# Side-chain replacements in a nanobody against an HPt domain protein

Target, an HPt domain-containing protein from unclassified Betaproteobacteria: MIILHCYRSHRMPEAFETVVVPRELETLIPAFLANRGKELDALRAALAAANFTQLREIGHRMKGVGASYGFTRISSIGAQIESAARSLDRVALAGQIEAYAGHLRSVRVVYG

Starting nanobody: EVQLVESGGGLVQAGGSLRLSCVASGIILSLKGMAWYRQPPGNERDWVATIIKSYTNYADSVKGRFTVSRDNAKNTLYLQMNSLEPEDTATYYCWDLERDIWGQGTLVTVSS

Predicted complex (target, then binder):
Amino acid sequence: MIILHCYRSHRMPEAFETVVVPRELETLIPAFLANRGKELDALRAALAAANFTQLREIGHRMKGVGASYGFTRISSIGAQIESAARSLDRVALAGQIEAYAGHLRSVRVVYG
Amino acid sequence: EVQLVESGGGLVQAGGSLRLSCVASGIILSLKGMAWYRQPPGNERDWVATIIKSYTNYADSVKGRFTVSRDNAKNTLYLQMNSLEPEDTATYYCWDLERDIWGQGTLVTVSS
Repeated sequence: MIILHCYRSHRMPEAFETVVVPRELETLIPAFLANRGKELDALRAALAAANFTQLREIGHRMKGVGASYGFTRISSIGAQIESAARSLDRVALAGQIEAYAGHLRSVRVVYG
Repeated sequence: EVQLVESGGGLVQAGGSLRLSCVASGIILSLKGMAWYRQPPGNERDWVATIIKSYTNYADSVKGRFTVSRDNAKNTLYLQMNSLEPEDTATYYCWDLERDIWGQGTLVTVSS
């Protein structure tokens, strides 16, 4: 259906990202992505509370989870969140959290 | 309730080999994604290897030298480290990807 063209609405800076994931992980990916959504909620709450320690910890975890599943953009955003939290940079944190939200909307998983 | 205990670290000469173990309790390793990390002295923890089901992935710096595996009967994760170099000196941790649970670590020192 037209919704299967979610790639077309990857309006987050007009690019969508394809992530090739081993077929044997297919059954794990829906939960992985759902957990990323909960993680995004936690990031927003932590920023609202000015909880830089929690922001740093979440960013560090994103680095590892991204690398482990081959989602390099998640790892990159996590590294930037970790760095921005360490320097108490609220503007950079807000920007990276929104970049994460955009990425999660635009990512397309292909199994191979 | 979930516990991860690493062992098998020690002093080894460059070019040597070590096998690290991580015994898990309160969780079934065969159903969870697990990773190895290492923390060189004075540095952050760096990702080393991940195993999810039969999928394995390695940091470029260890590809071809390190092998992650598990023994489901013993609920144990392994890291076989060959051709060790002084830069592999670090405390090695096993990590539960989704629960963010770490072991206490086991020290590996590679002498030149």

The site was mostly helical, spanning target Pro22 to Leu28 and His60 to Gly70, with Glu82 and Arg86 nearby. The nanobody met it through CDR2, CDR3 and framework residues. Numbering runs sequentially along each chain, not by an antibody scheme. All structures and binding outcomes were predicted by computer, not measured. Each round was built on and compared with the reference, the best design up to then.

## Round 1: L29V

Owing to L29V, the predicted complex weakened. Binder Leu29, in CDR1, had made no steady target contact, and the variant had no reliable pose, so contacts did not explain the decline.

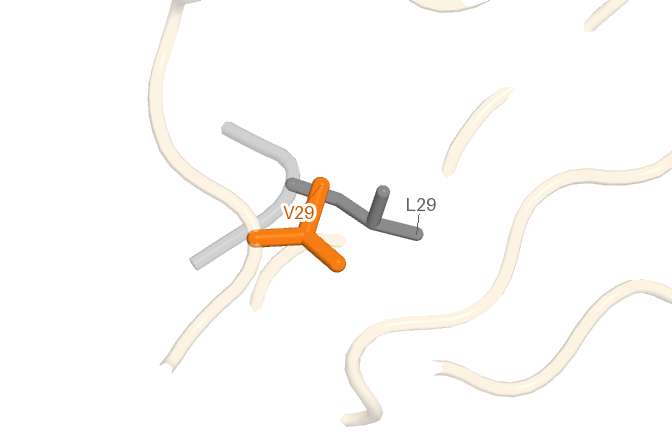
L29V overlaid on the earlier pose, with no target residue near enough to draw; close-ups show old side chains gray, new ones orange and target residues blue. Each close-up shows one of several predicted models, with close polar atoms joined by dashes; some don't hold up in repeat predictions, and the text doesn't count them.

## Round 2: K53N/S54K/Y55N/N57L

Introducing these CDR2 replacements brought a steep decline in predicted binding. Binder Lys53, Ser54 and Tyr55 had all hydrogen-bonded to target Glu24, while Asn57 grazed target Ala67. No dependable pose emerged, perhaps because that bonding cluster was disturbed.

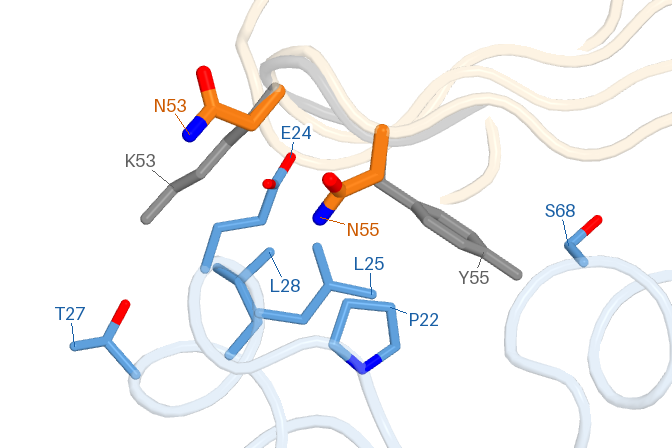
Y55N and K53N overlaid on the earlier pose, with target Pro22, Glu24, Leu25, Thr27, Leu28 and Ser68.

## Round 3: L29V/K32S/K53R/E98D

Against the reference, this variant's predicted binding was about equivalent. Neither CDR1 position engaged the target. Binder Arg53 reproduced lysine's contacts with target Glu24, Thr27 and Leu28. In CDR3, the shorter Asp98 lost glutamate's hydrogen bond to target Asn35, while framework Tyr37 gained one to the target's Gly64 backbone. The starting design remained the reference.

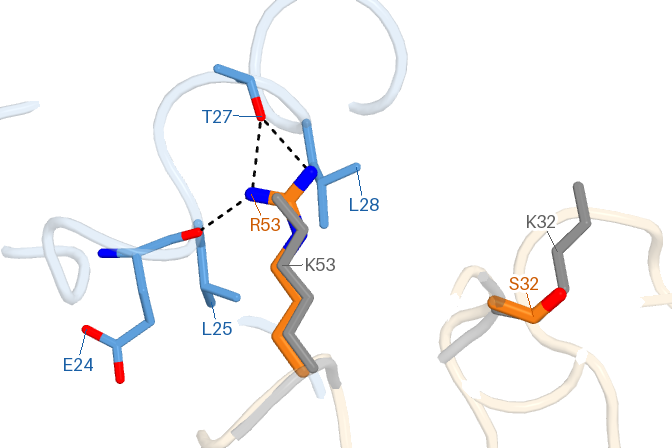
K53R and K32S with target Glu24, Leu25, Thr27 and Leu28.

## Round 4: I52Y/Y55M/L97Y/E98Y

With these replacements, the modelled complex weakened greatly. Binder Ile52 and Leu97 had rested against target Tyr69, and Tyr55 against target Pro22 and Leu25. Three new tyrosines may have crowded the interface, but the pose was too uncertain to tell.

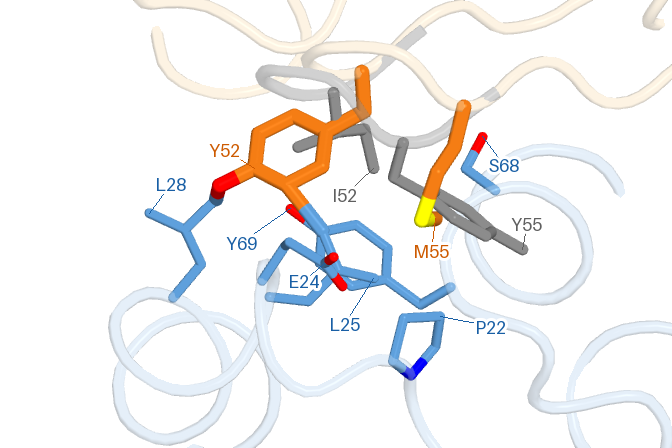
I52Y and Y55M with target Pro22, Glu24, Leu25, Leu28, Ser68 and Tyr69.

## Round 5: G33P

Introducing G33P improved predicted binding. Binder Gly33, in CDR1, had lacked steady contacts, and proline only brushed target Tyr69. Because proline restricts the backbone, the gain may have come from a steadier loop. This variant became the reference.

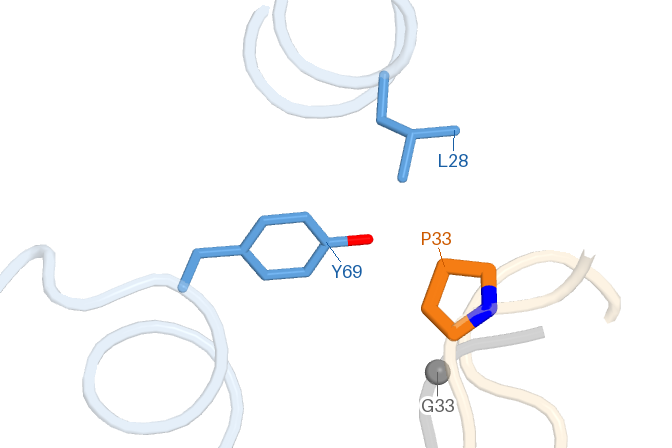
G33P with target Leu28 and Tyr69.

## Round 6: K53R

The K53R variant was predicted to bind about as well as the reference. In that reference, binder Lys53 bonded only to the target's Glu24 backbone. Arginine also reached target Thr27 and Leu28, while framework Glu44 lost its packing against target His60. The replacement was not kept.

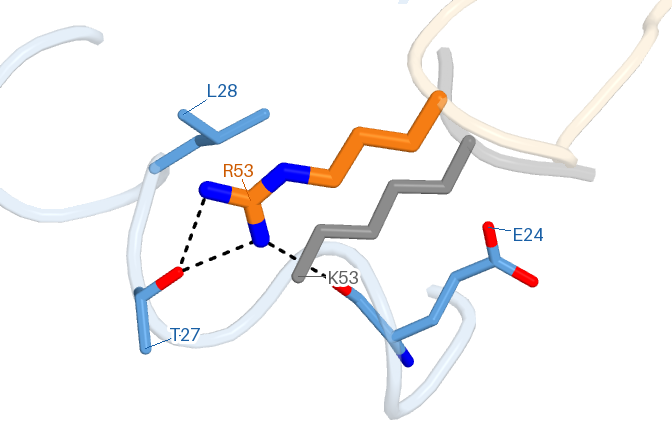
K53R with target Glu24, Thr27 and Leu28.

## Round 7: T50D/S54I/Y55F/N57P

These CDR2 replacements left the predicted complex far weaker, with no trustworthy pose. Binder Thr50, Ser54 and Asn57 had hydrogen-bonded to target Ser68, Glu24 and the Ala67 backbone, respectively. Isoleucine and proline lack hydrogen-bonding side chains, and burying aspartate is costly, so several causes were plausible.

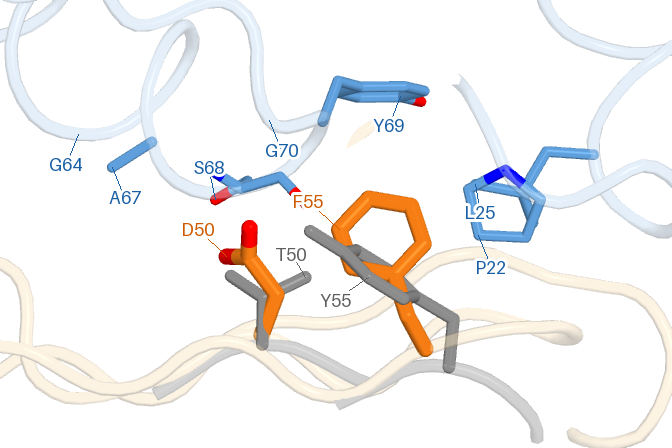
Y55F and T50D overlaid on the earlier pose, with target Pro22, Leu25, Gly64, Ala67, Ser68, Tyr69 and Gly70.

## Round 8: D100N

Introducing D100N brought no real shift in predicted binding. Binder Asp100, in CDR3, had formed a salt bridge with target Arg61, whereas neutral asparagine held no steady contact. The bridge apparently contributed little, and the reference stood.

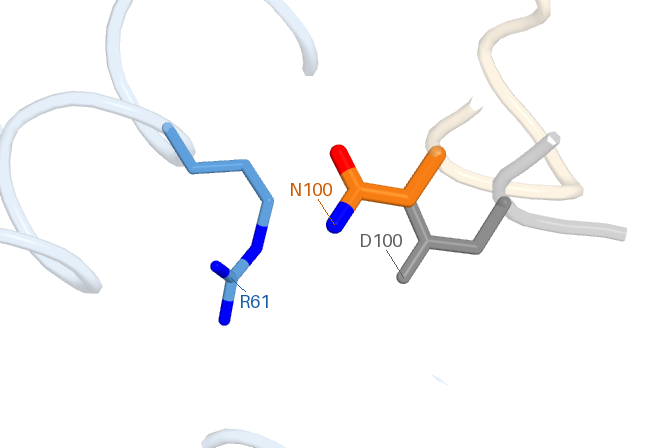
D100N with target Arg61.

## Round 9: T50L/I52Y/S54D/N57S

This variant's predicted binding was worse than the reference's. Binder Leu50 traded threonine's bond with target Ser68 for packing on Leu25, and Tyr52 lay against target Glu24, Leu25 and Leu28 while bonding to Thr27. Ser57 lost the bond to target Ala67. Binder positions 53 to 55 all lost their bonds to target Glu24, which Asp54 may have repelled. The new packing apparently did not compensate.

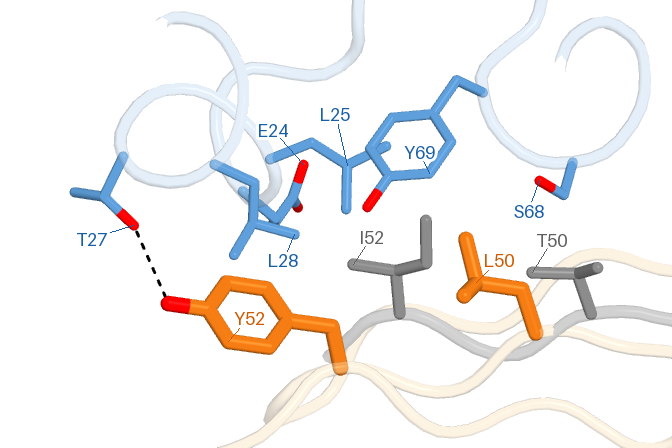
I52Y and T50L with target Glu24, Leu25, Thr27, Leu28, Ser68 and Tyr69.

## Round 10: I52V

Owing to I52V, the computed complex weakened. Binder Ile52 had bridged target Leu25 and Tyr69. Valine, one carbon smaller, touched target Leu25 and Leu28 instead, and framework Trp47 lost a hydrogen bond to target Ser68. Isoleucine seemed to fit this hydrophobic patch more closely.

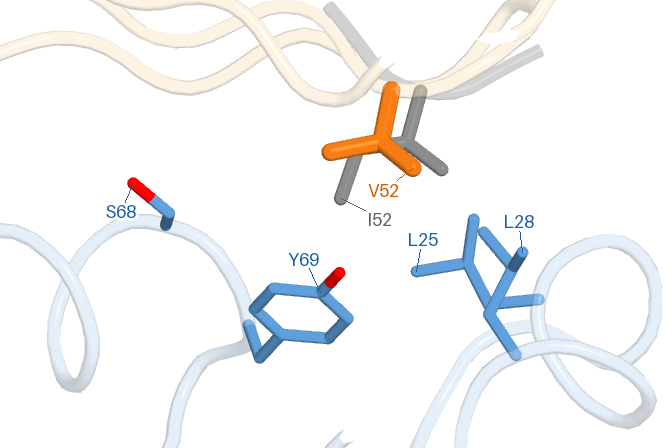
I52V with target Leu25, Leu28, Ser68 and Tyr69.

## Round 11: Y55G

Introducing Y55G lowered predicted binding. Binder Tyr55 had covered target Pro22 and Leu25, but glycine made no lasting contact. Binder Lys53 and Ser54 also lost bonds to target Glu24, and Ile52 left target Tyr69, suggesting that a side chain here helped seat CDR2.

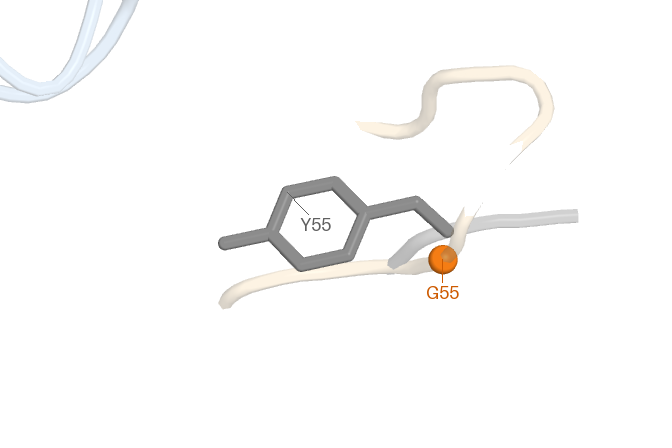
Y55G, with the old binder overlaid on the new pose and no target residue near enough to draw.

## Round 12: L29V/K53R/N57R/L97V

Against the reference, this variant's predicted binding was far better. Binder Val29 stayed clear of the target, and Arg53 added contacts with target Thr27 and Leu28. Arg57 kept asparagine's bond to the target's Ala67 backbone and also packed against Gly70. Val97 settled onto target Ser68, which leucine had only grazed. Binder Tyr37 and Trp95 both gained contact with target Gly64, although Glu44 and Trp47 each lost a contact.

Neither L29V nor K53R had helped alone, which pointed to N57R, L97V or the combination. All four were carried into the new reference.

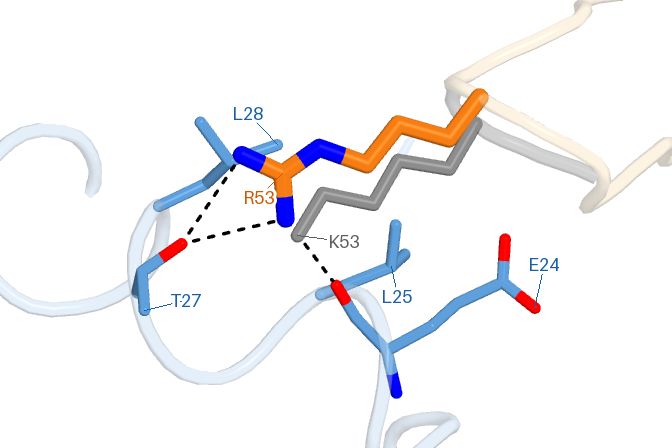
K53R with target Glu24, Leu25, Thr27 and Leu28.

## Round 13: A35H/I52N/R53Y/Y55F

With these replacements, the predicted complex weakened sharply and had no credible pose. Binder Ala35 had sat close to target Ser68, perhaps leaving little room for histidine. Asn52 put a polar group where isoleucine had met target Leu25 and Tyr69, and Tyr53 removed the flexible arginine. No single cause was isolated.

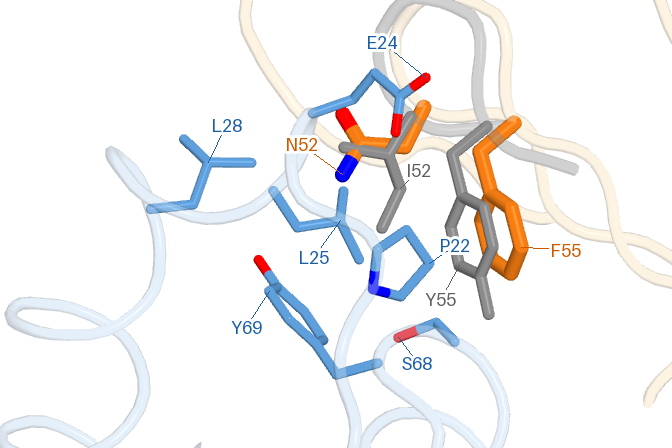
Y55F and I52N with target Pro22, Glu24, Leu25, Leu28, Ser68 and Tyr69.

## Round 14: I52R

Introducing I52R caused a large drop in predicted binding, and no convincing pose remained. A long, charged side chain probably suited the patch between target Leu25 and Tyr69 much less well than the binder's compact isoleucine.

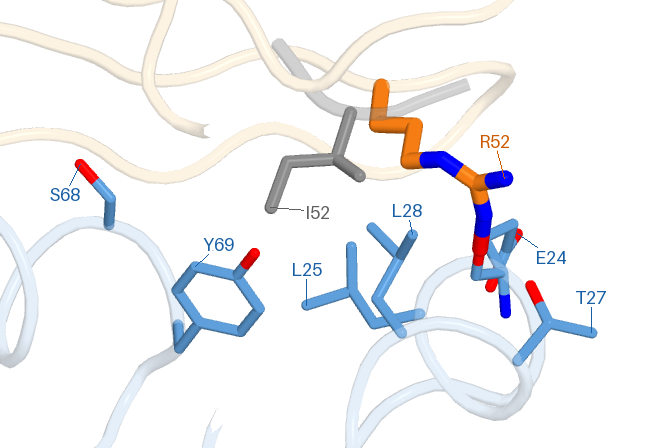
I52R with target Glu24, Leu25, Thr27, Leu28, Ser68 and Tyr69.

## Round 15: Y55K

The Y55K variant came out about level with the reference in predicted binding. Binder Lys55 lost the backbone bond to target Glu24 but packed against Pro22, Glu24 and Leu25. Its hydrocarbon stem apparently substituted for the tyrosine ring, as glycine could not. The reference kept Tyr55.

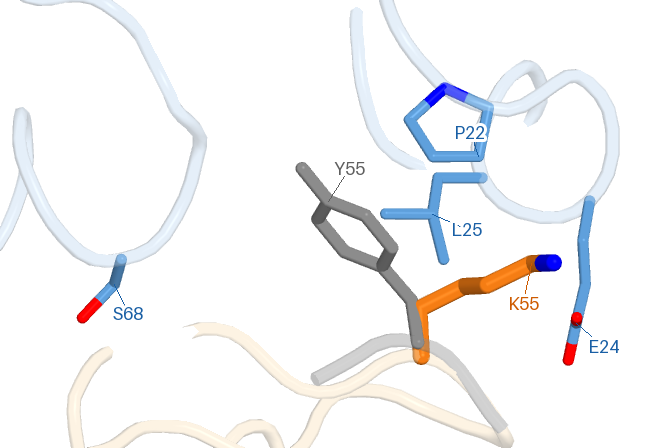
Y55K with target Pro22, Glu24, Leu25 and Ser68.

## Round 16: S54P/R57Y/V97L/E98A

Owing to these replacements, the modelled complex became much weaker and its pose unreliable. Proline lacks the hydroxyl and backbone NH that binder Ser54 could offer target Glu24. The variant also replaced Arg57 and Val97, which had contacted target Ala67, Gly70 and Ser68, so the cause stayed unresolved.

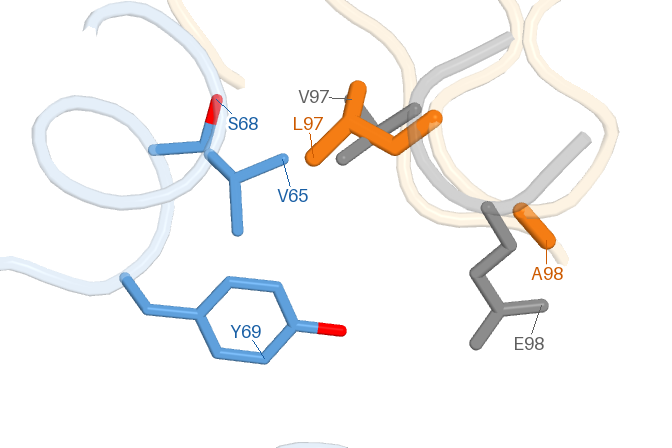
V97L and E98A overlaid on the earlier pose, with target Val65, Ser68 and Tyr69.

## Round 17: P33E

Introducing P33E sharply reduced predicted binding. Binder Glu33 packed against and hydrogen-bonded to target Tyr69, which proline had merely brushed, but binder Ser54 lost its bonds to target Glu24. As with glycine, the missing ring may have left the loops less well positioned.

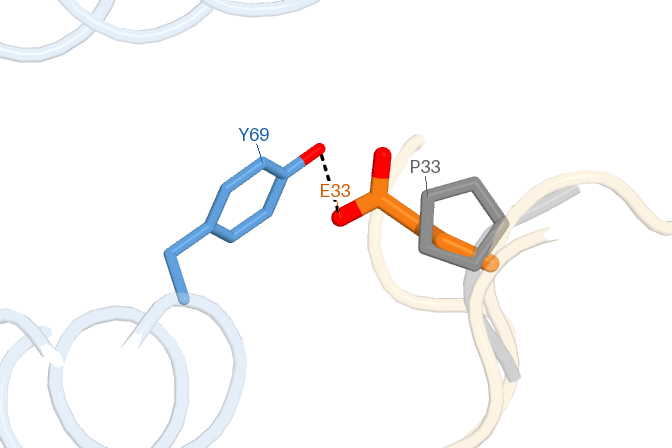
P33E with target Tyr69.

## Round 18: R53Y/S54R/R57Y/D100R

This variant's predicted binding was far worse than the reference's, with no settled pose. It replaced binder Arg53 and Ser54, both bonded to target Glu24, and Arg57, bonded to target Ala67. Arg100 also put a positive charge where aspartate had paired with target Arg61. Any of these could have contributed.

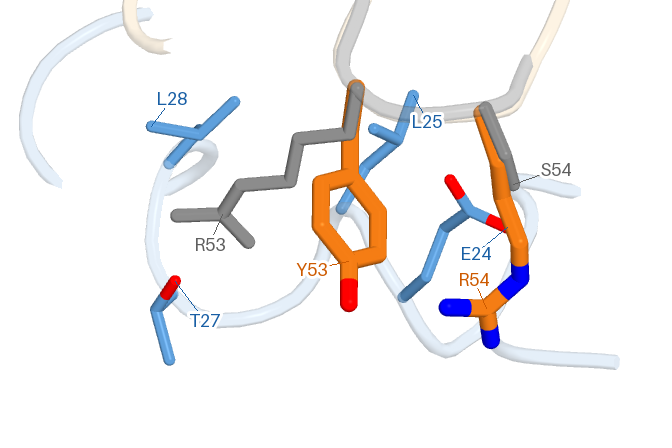
R53Y and S54R overlaid on the earlier pose, with target Glu24, Leu25, Thr27 and Leu28.

## The resulting design and the target's preferences

The best design came from round 12 and carried L29V/G33P/K53R/N57R/L97V. It was predicted to bind far better than the start, with a moderately confident interface.

Final nanobody: EVQLVESGGGLVQAGGSLRLSCVASGIIVSLKPMAWYRQPPGNERDWVATIIRSYTRYADSVKGRFTVSRDNAKNTLYLQMNSLEPEDTATYYCWDVERDIWGQGTLVTVSS

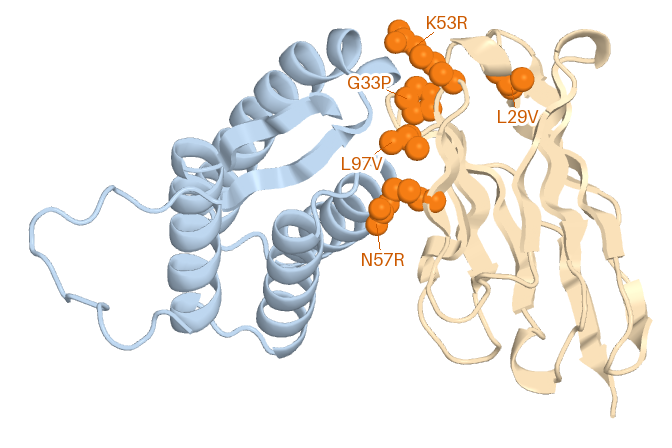
The whole final complex, with the target pale blue, the binder pale orange and side chains differing from the start as orange spheres.

The predictions favored an interface centered on CDR2. Binder position 52 did best with isoleucine, bridging target Leu25 and Tyr69. Lysine or arginine at binder position 53 and serine at 54 supplied hydrogen bonds to target Glu24, and position 55 needed enough side chain, tyrosine or lysine, to cover target Pro22 and Leu25. Proline was preferred at binder position 33. Binder Arg57 and Val97, favored only as part of a group, joined Tyr37, Trp47, Thr50 and Trp95 along the target's Arg61 to Gly70 stretch, while the Asp100 salt bridge appeared dispensable when tested.

The predictions argued against shrinking or charging binder position 52, glycine at 55, glutamate at 33, and changing several CDR2 residues at once in ways that gave up the hydrogen bonds to target Glu24.